The target is a DUF5817 domain-containing protein from unclassified Euryarchaeota. Its site lies mostly near the C-terminus, where a helix runs through a short loop into a pair of strands.

Target sequence: MRYGVIVCPRCGMAKGVETRKKTTMCQCGREIKLRRMKLRFQTDSPKELAESVGRANAAIRGGEQLPPEKRPRKKEPYSAIAERSQHAKDPVDRMQLIAQALTDLKGEFTEEDLGKVLQSLGKSSPKDMVAKLQQLNLIYETAEGKFRSV

Starting binder, a 71-residue helical minibinder: SEYREYRRFVRRLMKELGLSPRQVRRLMRDPQVRRQIIRKLKVLRDGELSPRFKRRYLERMKRFLRQFLQA

Here is the predicted structure of the unmutated complex.
């Protein structure tokens, strides 16, 4: 997609941007780094972009709050980990990704935490997965029942 | 330096895992296996493990590495 819509964090007005750019300048004078912004609408059509900006600004001007930025609905973190893991092509890479993501989320994770990820994948037997992760030396114990990714 | 870090990991493999220089050379031959070994050894440096859990980790690491030495 070539274009997107952002809302300036300083002045609150909607603005169209080219998605390939790293920065843009708001009319209020704020330099905005696009990697820090959520794109609300993306299109390849400059006309659709202009229409979306106009609708957003008209809503703002009419005293309406824009609906809260739909952050992609925060998936429960274990479901998000499960979905991300399915992009791994190799089963060992998938297991390692799950372990690393749980470690990033919790610092140290438990069999129960792993079970929540597996449940989201339609799988059971977190005990067997812990055993496999340990056998492959992909996790290590930091305390009884607590694990980190290698 | 990368060479100094490599020599430190090799020395650690020999000492902590009871591996001969020949075994260590065999394990470190494949760059992908070497990277895995270095990452696993960094757990000993950075993981802040109690002696009990350090021993458990080393036993599991030794068991894992033996599969590459028997082929």
């Amino acid at each position: 997609m070539r274009y997107g819509v952002i809302v300036c964090p300083r002045c609150g007005m909607a603005k169209g941007v080219e998605t390939r750019k790293k920065t843009t300048m708001c009319q209020c004078g704020r330099e905005i780094k696009l990697r820090r912004m959520k794109l609300r609408f993306q299109t390849d059509s400059p006309k659709e972009l202009a229409e979306s900006v106009g609708r957003a600004n008209a809503a703002i001007r009419g005293g309406e709050q824009l609906p809260p930025e739909k952050r992609p609905r925060k998936k429960e973190p274990y479901s998000a980990i499960a979905e991300r893991s399915q992009h791994a092509k190799d089963p060992v890479d998938r297991m390692q990704l799950i372990a690393q993501a749980l470690t990033d989320l919790k610092g140290e994770f438990t069999e129960e935490d792993l079970g929540k990820v597996l449940q989201s994948l339609g799988k059971s037997s977190p005990k067997d997965m812990v055993a496999k992760l340990q056998q492959l030396n992909l996790i290590y114990e930091t305390a009884e029942g607590k694990f980190r990714s290698v | 330096s990368e060479y100094r870090e490599y020599r430190r990991f090799v020395r650690r493999l020999m000492k902590e895992l009871g591996l001969s220089p020949r075994q260590v050379r065999r394990l470190m031959r494949d760059p992908q296996v070497r990277r895995q070994i270095i990452r696993k050894l960094k757990v000993l440096r950075d993981g802040e493990l109690s002696p009990r859990f350090k021993r458990r980790y080393l036993e599991r690491m030794k068991r894992f590495l033996r599969q590459f030495l028997q082929a």

Nothing here is measured in a lab: both structures and outcomes are computed predictions. Each mutant is made from the template, the best design so far. Below, residues numbered above 71 belong to the target, and the rest to the binder.

The first mutant carries R60Q and Q67A in helix 4. Arg60 rests against target Gln134, while Gln67 has no lasting contact. The modelled interaction gets much stronger, and this becomes the template. Gln60 still meets Gln134 and adds hydrogen bonds to Asn137 and the Ile139 backbone, though binder Lys40 loses one to Asn137. The new amide, both donor and acceptor, probably explains the gain, but Q67A is not tested separately.

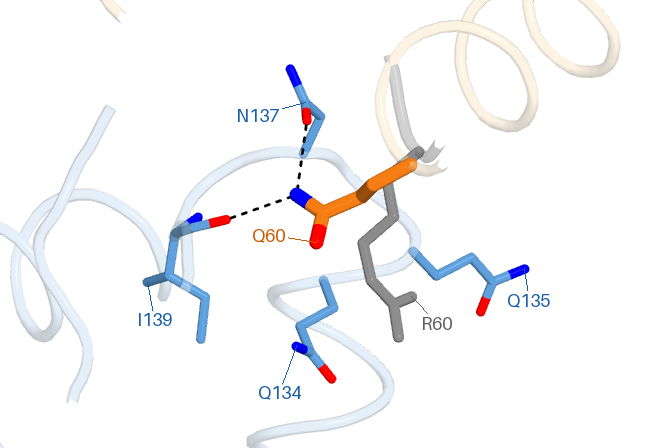
R60Q near target Gln134, Asn137 and Ile139, with the old side chain gray, the new one orange and target residues blue. Throughout, dashed lines are the polar contacts of just the one model drawn; some don't hold up in repeat predictions, and the text doesn't count them.

Next come L49K, F53K and Y57L. Loop residue Leu49 touches target Tyr140 and Thr142. In helix 4, Phe53 lies along Glu141 to Glu144, and Tyr57 meets Tyr140 and hydrogen-bonds to Asn137. The result is a much weaker modelled interaction, with no reliable placement. Charged lysines and a smaller leucine likely cover the strand poorly.

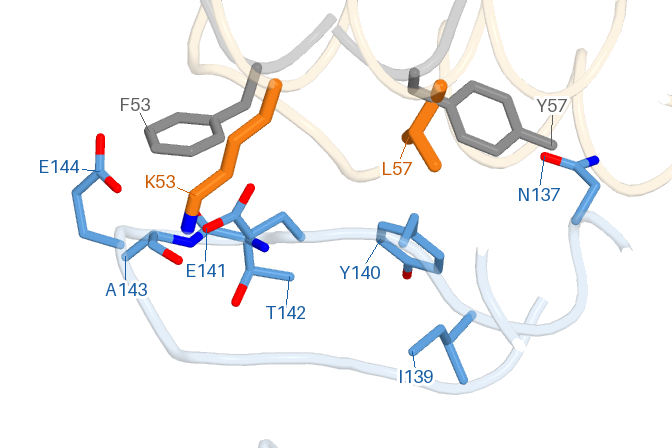
F53K and Y57L beside target Asn137 and Ile139 to Glu144.

R39L, R56T and M61T span helices 3 and 4. Arg39 contacts target Val150 and hydrogen-bonds to its backbone, Arg56 forms salt bridges with Glu141 and Glu144, and Met61 grazes Asn137. The modelled interaction weakens sharply, leaving no trustworthy pose. Losing both arginines' polar contacts is a plausible cause.

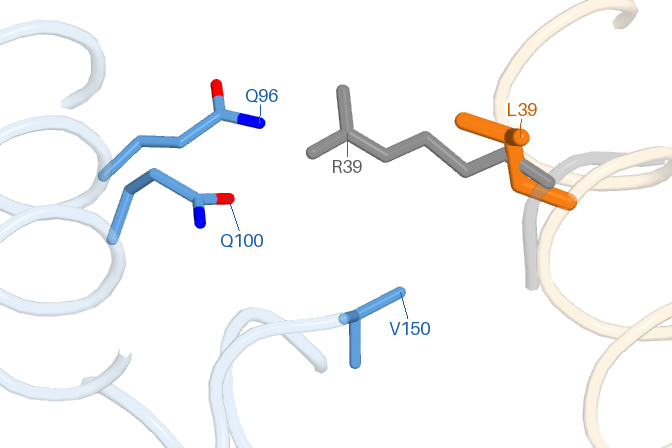
R39L near target Gln96, Gln100 and Val150.

G47P and R56V alter a loop glycine, whose backbone hydrogen-bonds to target Arg148, and the arginine facing the glutamates. The modelled interaction is far weaker and the docking uncertain. Valine cannot form a salt bridge, and proline may distort the loop.

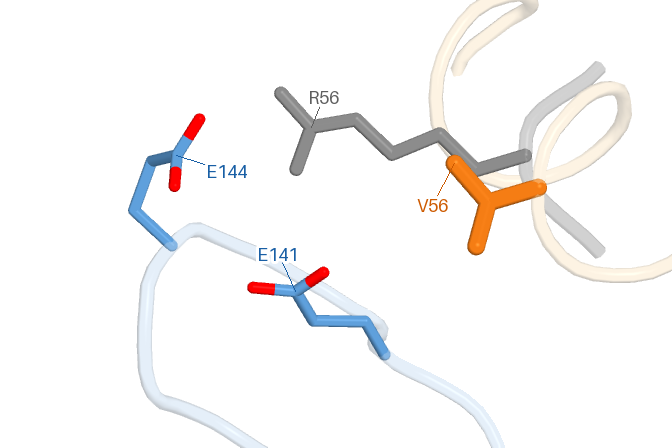
R56V opposite target Glu141 and Glu144.

With K40L, F53K and R56A, the residues replaced are Lys40, bonded to the target's Asn137 backbone, and the strand contacts Phe53 and Arg56. This gives a much weaker modelled interaction and no settled pose. Lys53 apparently cannot make up for the lost ring and polar contacts, despite nearby glutamates.

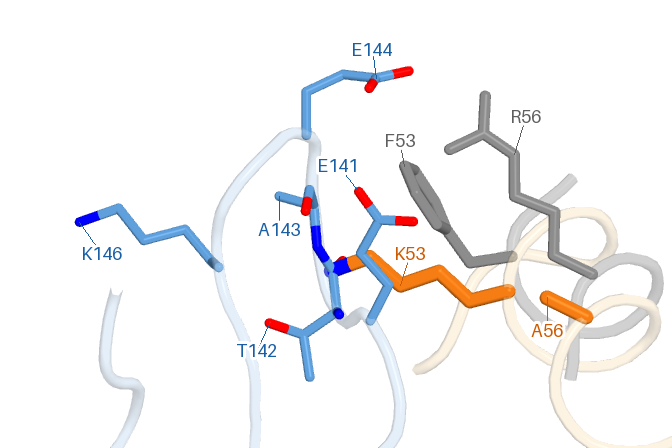
F53K and R56A along target Glu141 to Glu144.

K40S, F53H and Y57F revisit Lys40 at the target's Asn137 backbone, Phe53 on the strand, and Tyr57 between Asn137 and Tyr140. The modelled interaction gets stronger, so all three carry forward. Ser40 hydrogen-bonds to Asn137, His53 covers Glu141 to Ala143, and Phe57 gives up Asn137 to sit against Tyr140 and Val150. Keeping both rings probably preserves packing while serine gives Asn137 a partner, though the contributions cannot be separated.

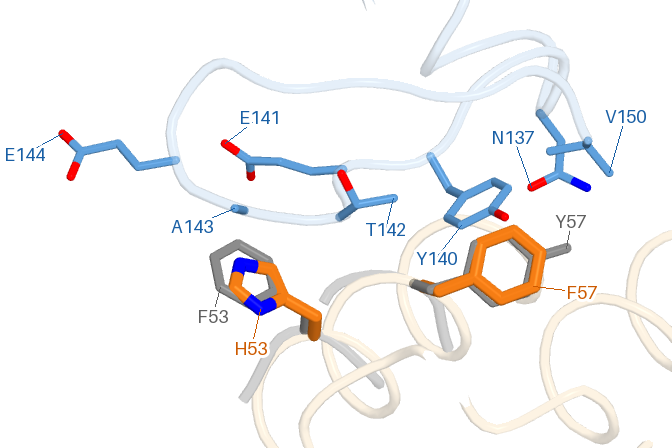
F53H and Y57F with target Asn137, Tyr140 to Glu144, and Val150.

F57V and Q60A change the ring on target Tyr140 and Val150 and the amide bonded to Asn137 and Ile139. The modelled interaction becomes much weaker, without a dependable pose. Both replacements are probably too short to reach those partners.

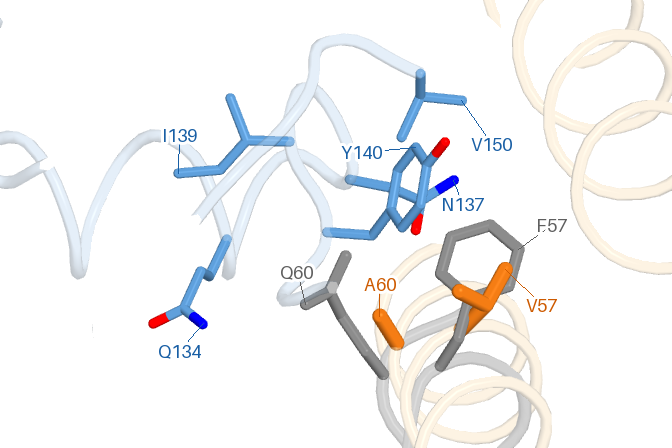
Q60A and F57V near target Asn137, Ile139, Tyr140 and Val150.

Another mutant combines V43A, Q60L and F64H. Val43, in helix 3, shares target Tyr140 and Val150 with Phe57, Gln60 bonds to Asn137 and Ile139, and Phe64, in helix 4, covers Leu136 and Asn137. A far weaker modelled interaction follows, with placement unresolved. The likely cost is less nonpolar packing plus the loss of Gln60's hydrogen bonds.

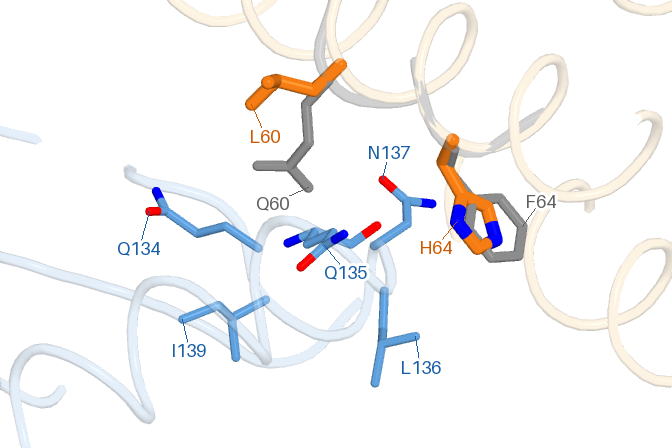
Q60L and F64H beside target Gln134 to Asn137 and Ile139.

For E5R, M14F and E48K, Glu5 and Met14 in helix 1 have no consistent target contact, while loop residue Glu48 pairs with target Arg148. The modelled interaction stays about the same, and the template is kept. None of the new residues holds a contact, suggesting that this salt bridge is dispensable.

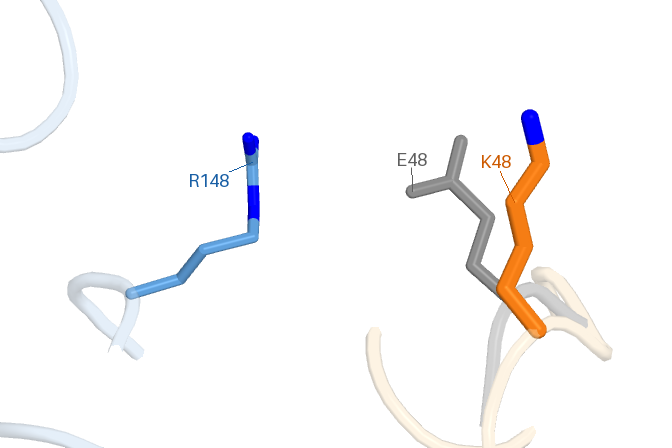
E48K and target Arg148.

R39E, V43T and L49V surround target Tyr140 and Val150: Arg39 touches the valine, Leu49 the tyrosine, and Val43 both. The modelled interaction weakens greatly, and no clear pose emerges. A hydroxyl may suit this nonpolar patch poorly, Val49 has less reach, and Glu39 could be repelled by the carboxylate ending the target chain.

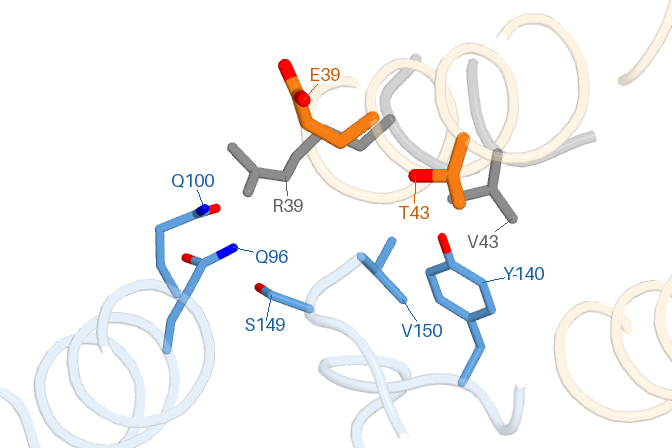
V43T and R39E near target Gln96, Tyr140 and Val150.

Q32H and Q60L pair a glancing helix 3 contact at target Asp93 with the glutamine bonded to Asn137 and Ile139. The modelled interaction comes out much weaker, with an uncertain pose. Since Gln32 makes so little contact, leucine's inability to form side-chain hydrogen bonds is the likelier cause.

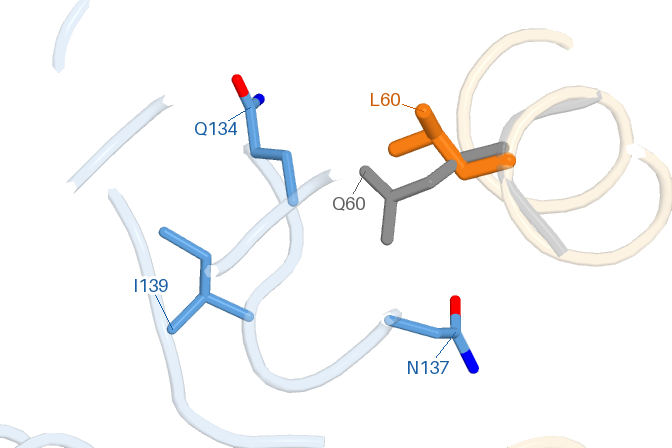
Q60L with target Gln134, Asn137 and Ile139.

V43F and F57M replace the two residues sharing target Tyr140 and Val150. Here the modelled interaction gets far weaker. The binder docks differently, with Phe43 on Gln135 and Leu136, and Met57 against Leu136 and Asn137, its backbone bonding to the latter. Both remain hydrophobic, so the original patch seems to select for shape too.

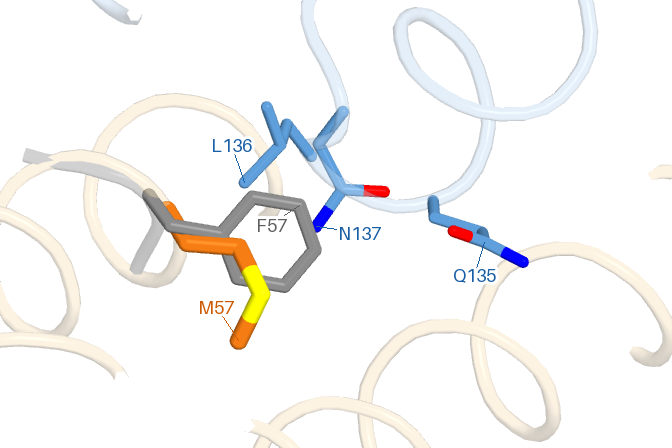
F57M near target Gln135, Leu136 and Asn137.

In the D30S, R56K and M61L mutant, the outgoing Asp30 sits in a loop without steady contact, Arg56 now pairs only with target Glu141, and Met61 brushes Asn137. The modelled interaction strengthens, making this the template. Lys56 keeps the salt bridge, Leu61 still only brushes Asn137, and Ser30 gains no partner, so the contacts do not explain the improvement.

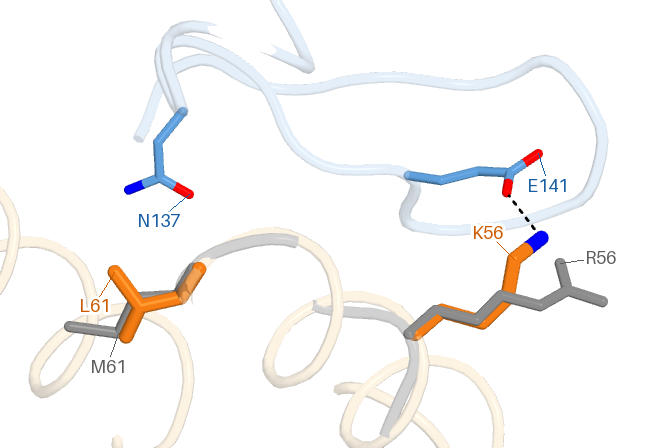
R56K and M61L with target Asn137 and Glu141.

F57A, Q60E and F64P run along helix 4, where Phe57 meets target Tyr140 and Val150, Gln60 bonds to Asn137 and Ile139, and Phe64 covers Leu136. The modelled interaction is much weaker, with no credible docking. Any could be responsible: alanine removes a ring, glutamate loses the amide donor, and proline disrupts helices.

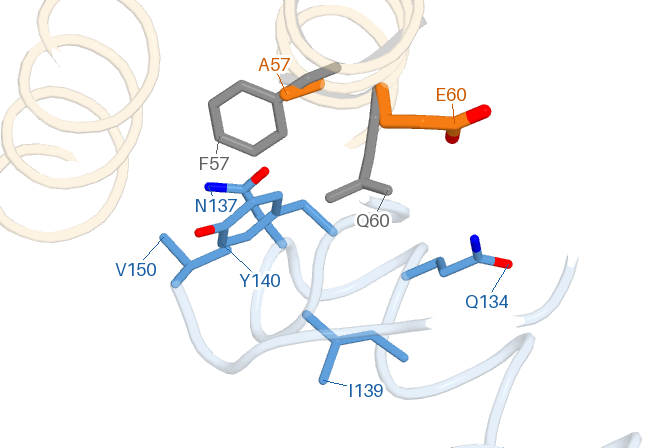
Q60E and F57A near target Asn137, Ile139, Tyr140 and Val150.

Q36W and V43Y are both in helix 3, where Gln36 hydrogen-bonds to the target's Asn137 backbone and Val43 touches Tyr140 and Val150. Together they weaken the modelled interaction greatly, leaving the pose undetermined. The large rings probably crowd the interface, and Gln36's bond may be lost.

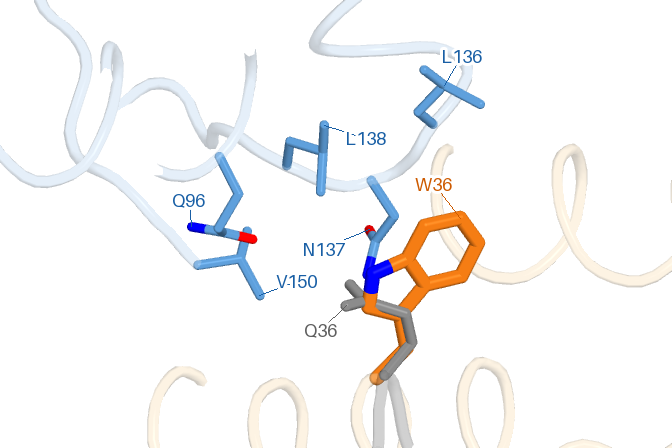
Q36W beside target Gln96, Leu136 to Leu138, and Val150.

H53W, F57V and F64L exchange the rings lying on target Glu141 to Ala143, Tyr140 and Val150, and Leu136 and Asn137, respectively. The modelled interaction turns far weaker, and the binder cannot be placed reliably. F57V is suspect, having appeared in an earlier loss, but it is never tested alone.

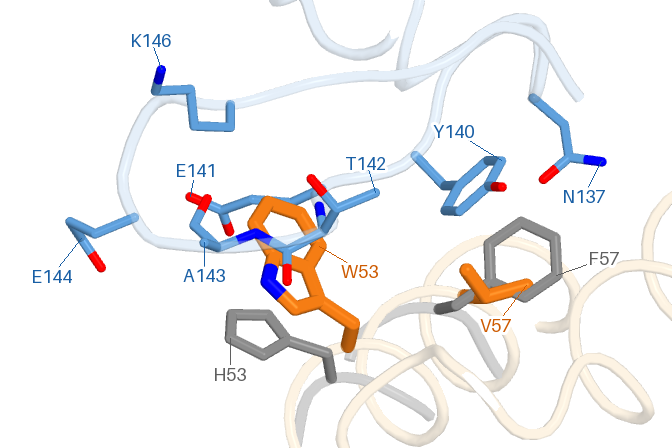
H53W and F57V with target Asn137 and Tyr140 to Glu144.

L49M, F57Y and F64I affect Leu49 on target Tyr140 and Thr142, Phe57 on Tyr140 and Val150, and Phe64 on Leu136 and Asn137. The modelled interaction gets much weaker. In an altered pose, Met49 loses contact, Tyr57 meets Leu136 and Asn137 and bonds to the Gln135 backbone, and Ile64 lands on Asn137, Tyr140 and Val150. Earlier templates accommodate Tyr57, so the other mutations, or the combination, are likelier causes.

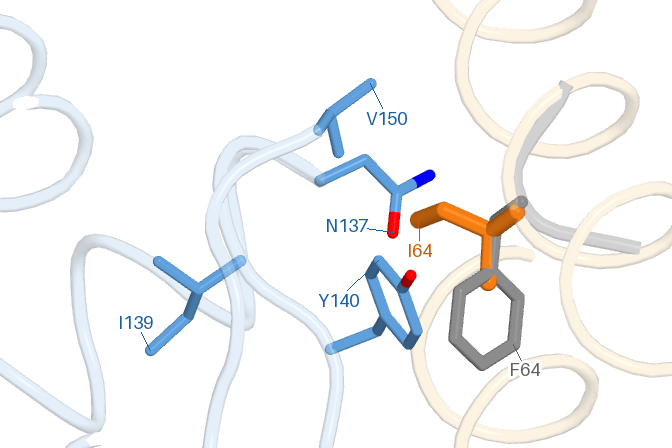
F64I near target Asn137, Ile139, Tyr140 and Val150.

The best design carries D30S, K40S, F53H, R56K, Y57F, R60Q, M61L and Q67A, with a confidently predicted interface and a much stronger modelled interaction than the start.

Final sequence: SEYREYRRFVRRLMKELGLSPRQVRRLMRSPQVRRQIIRSLKVLRDGELSPRHKRKFLEQLKRFLRAFLQA

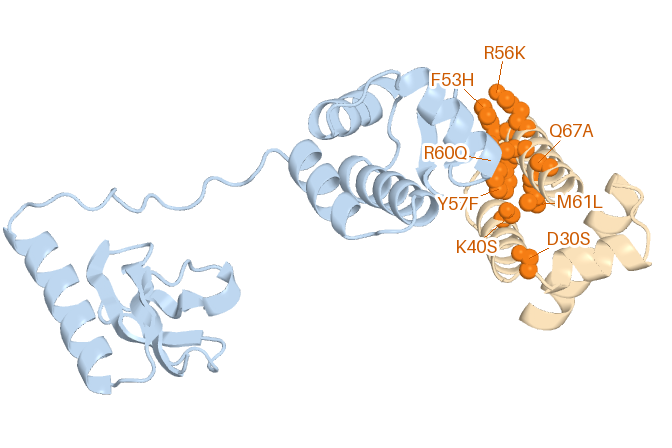
The final complex, with the target pale blue, the binder pale orange and side chains that differ from the start as orange spheres.

The predictions favor a binder that surrounds target Asn137 with neutral hydrogen-bonding groups: Gln36, Ser40 and especially Gln60, which also reaches the Ile139 backbone. Beside these, they favor a compact Val43 and an aromatic Phe57 on target Tyr140 and Val150, flanked by Leu49 and Arg39. A modest ring at binder position 53 covers the strand, lysine or arginine at 56 pairs with target Glu141, and Phe64 covers target Leu136.

The models disfavor mutants that remove the amide at 60, resize Val43 or make it polar, strip the rings at 53, 57 or 64, or drop the positive charge at 39 or 56. Because these mutations always come in combinations, each single-position preference remains an inference.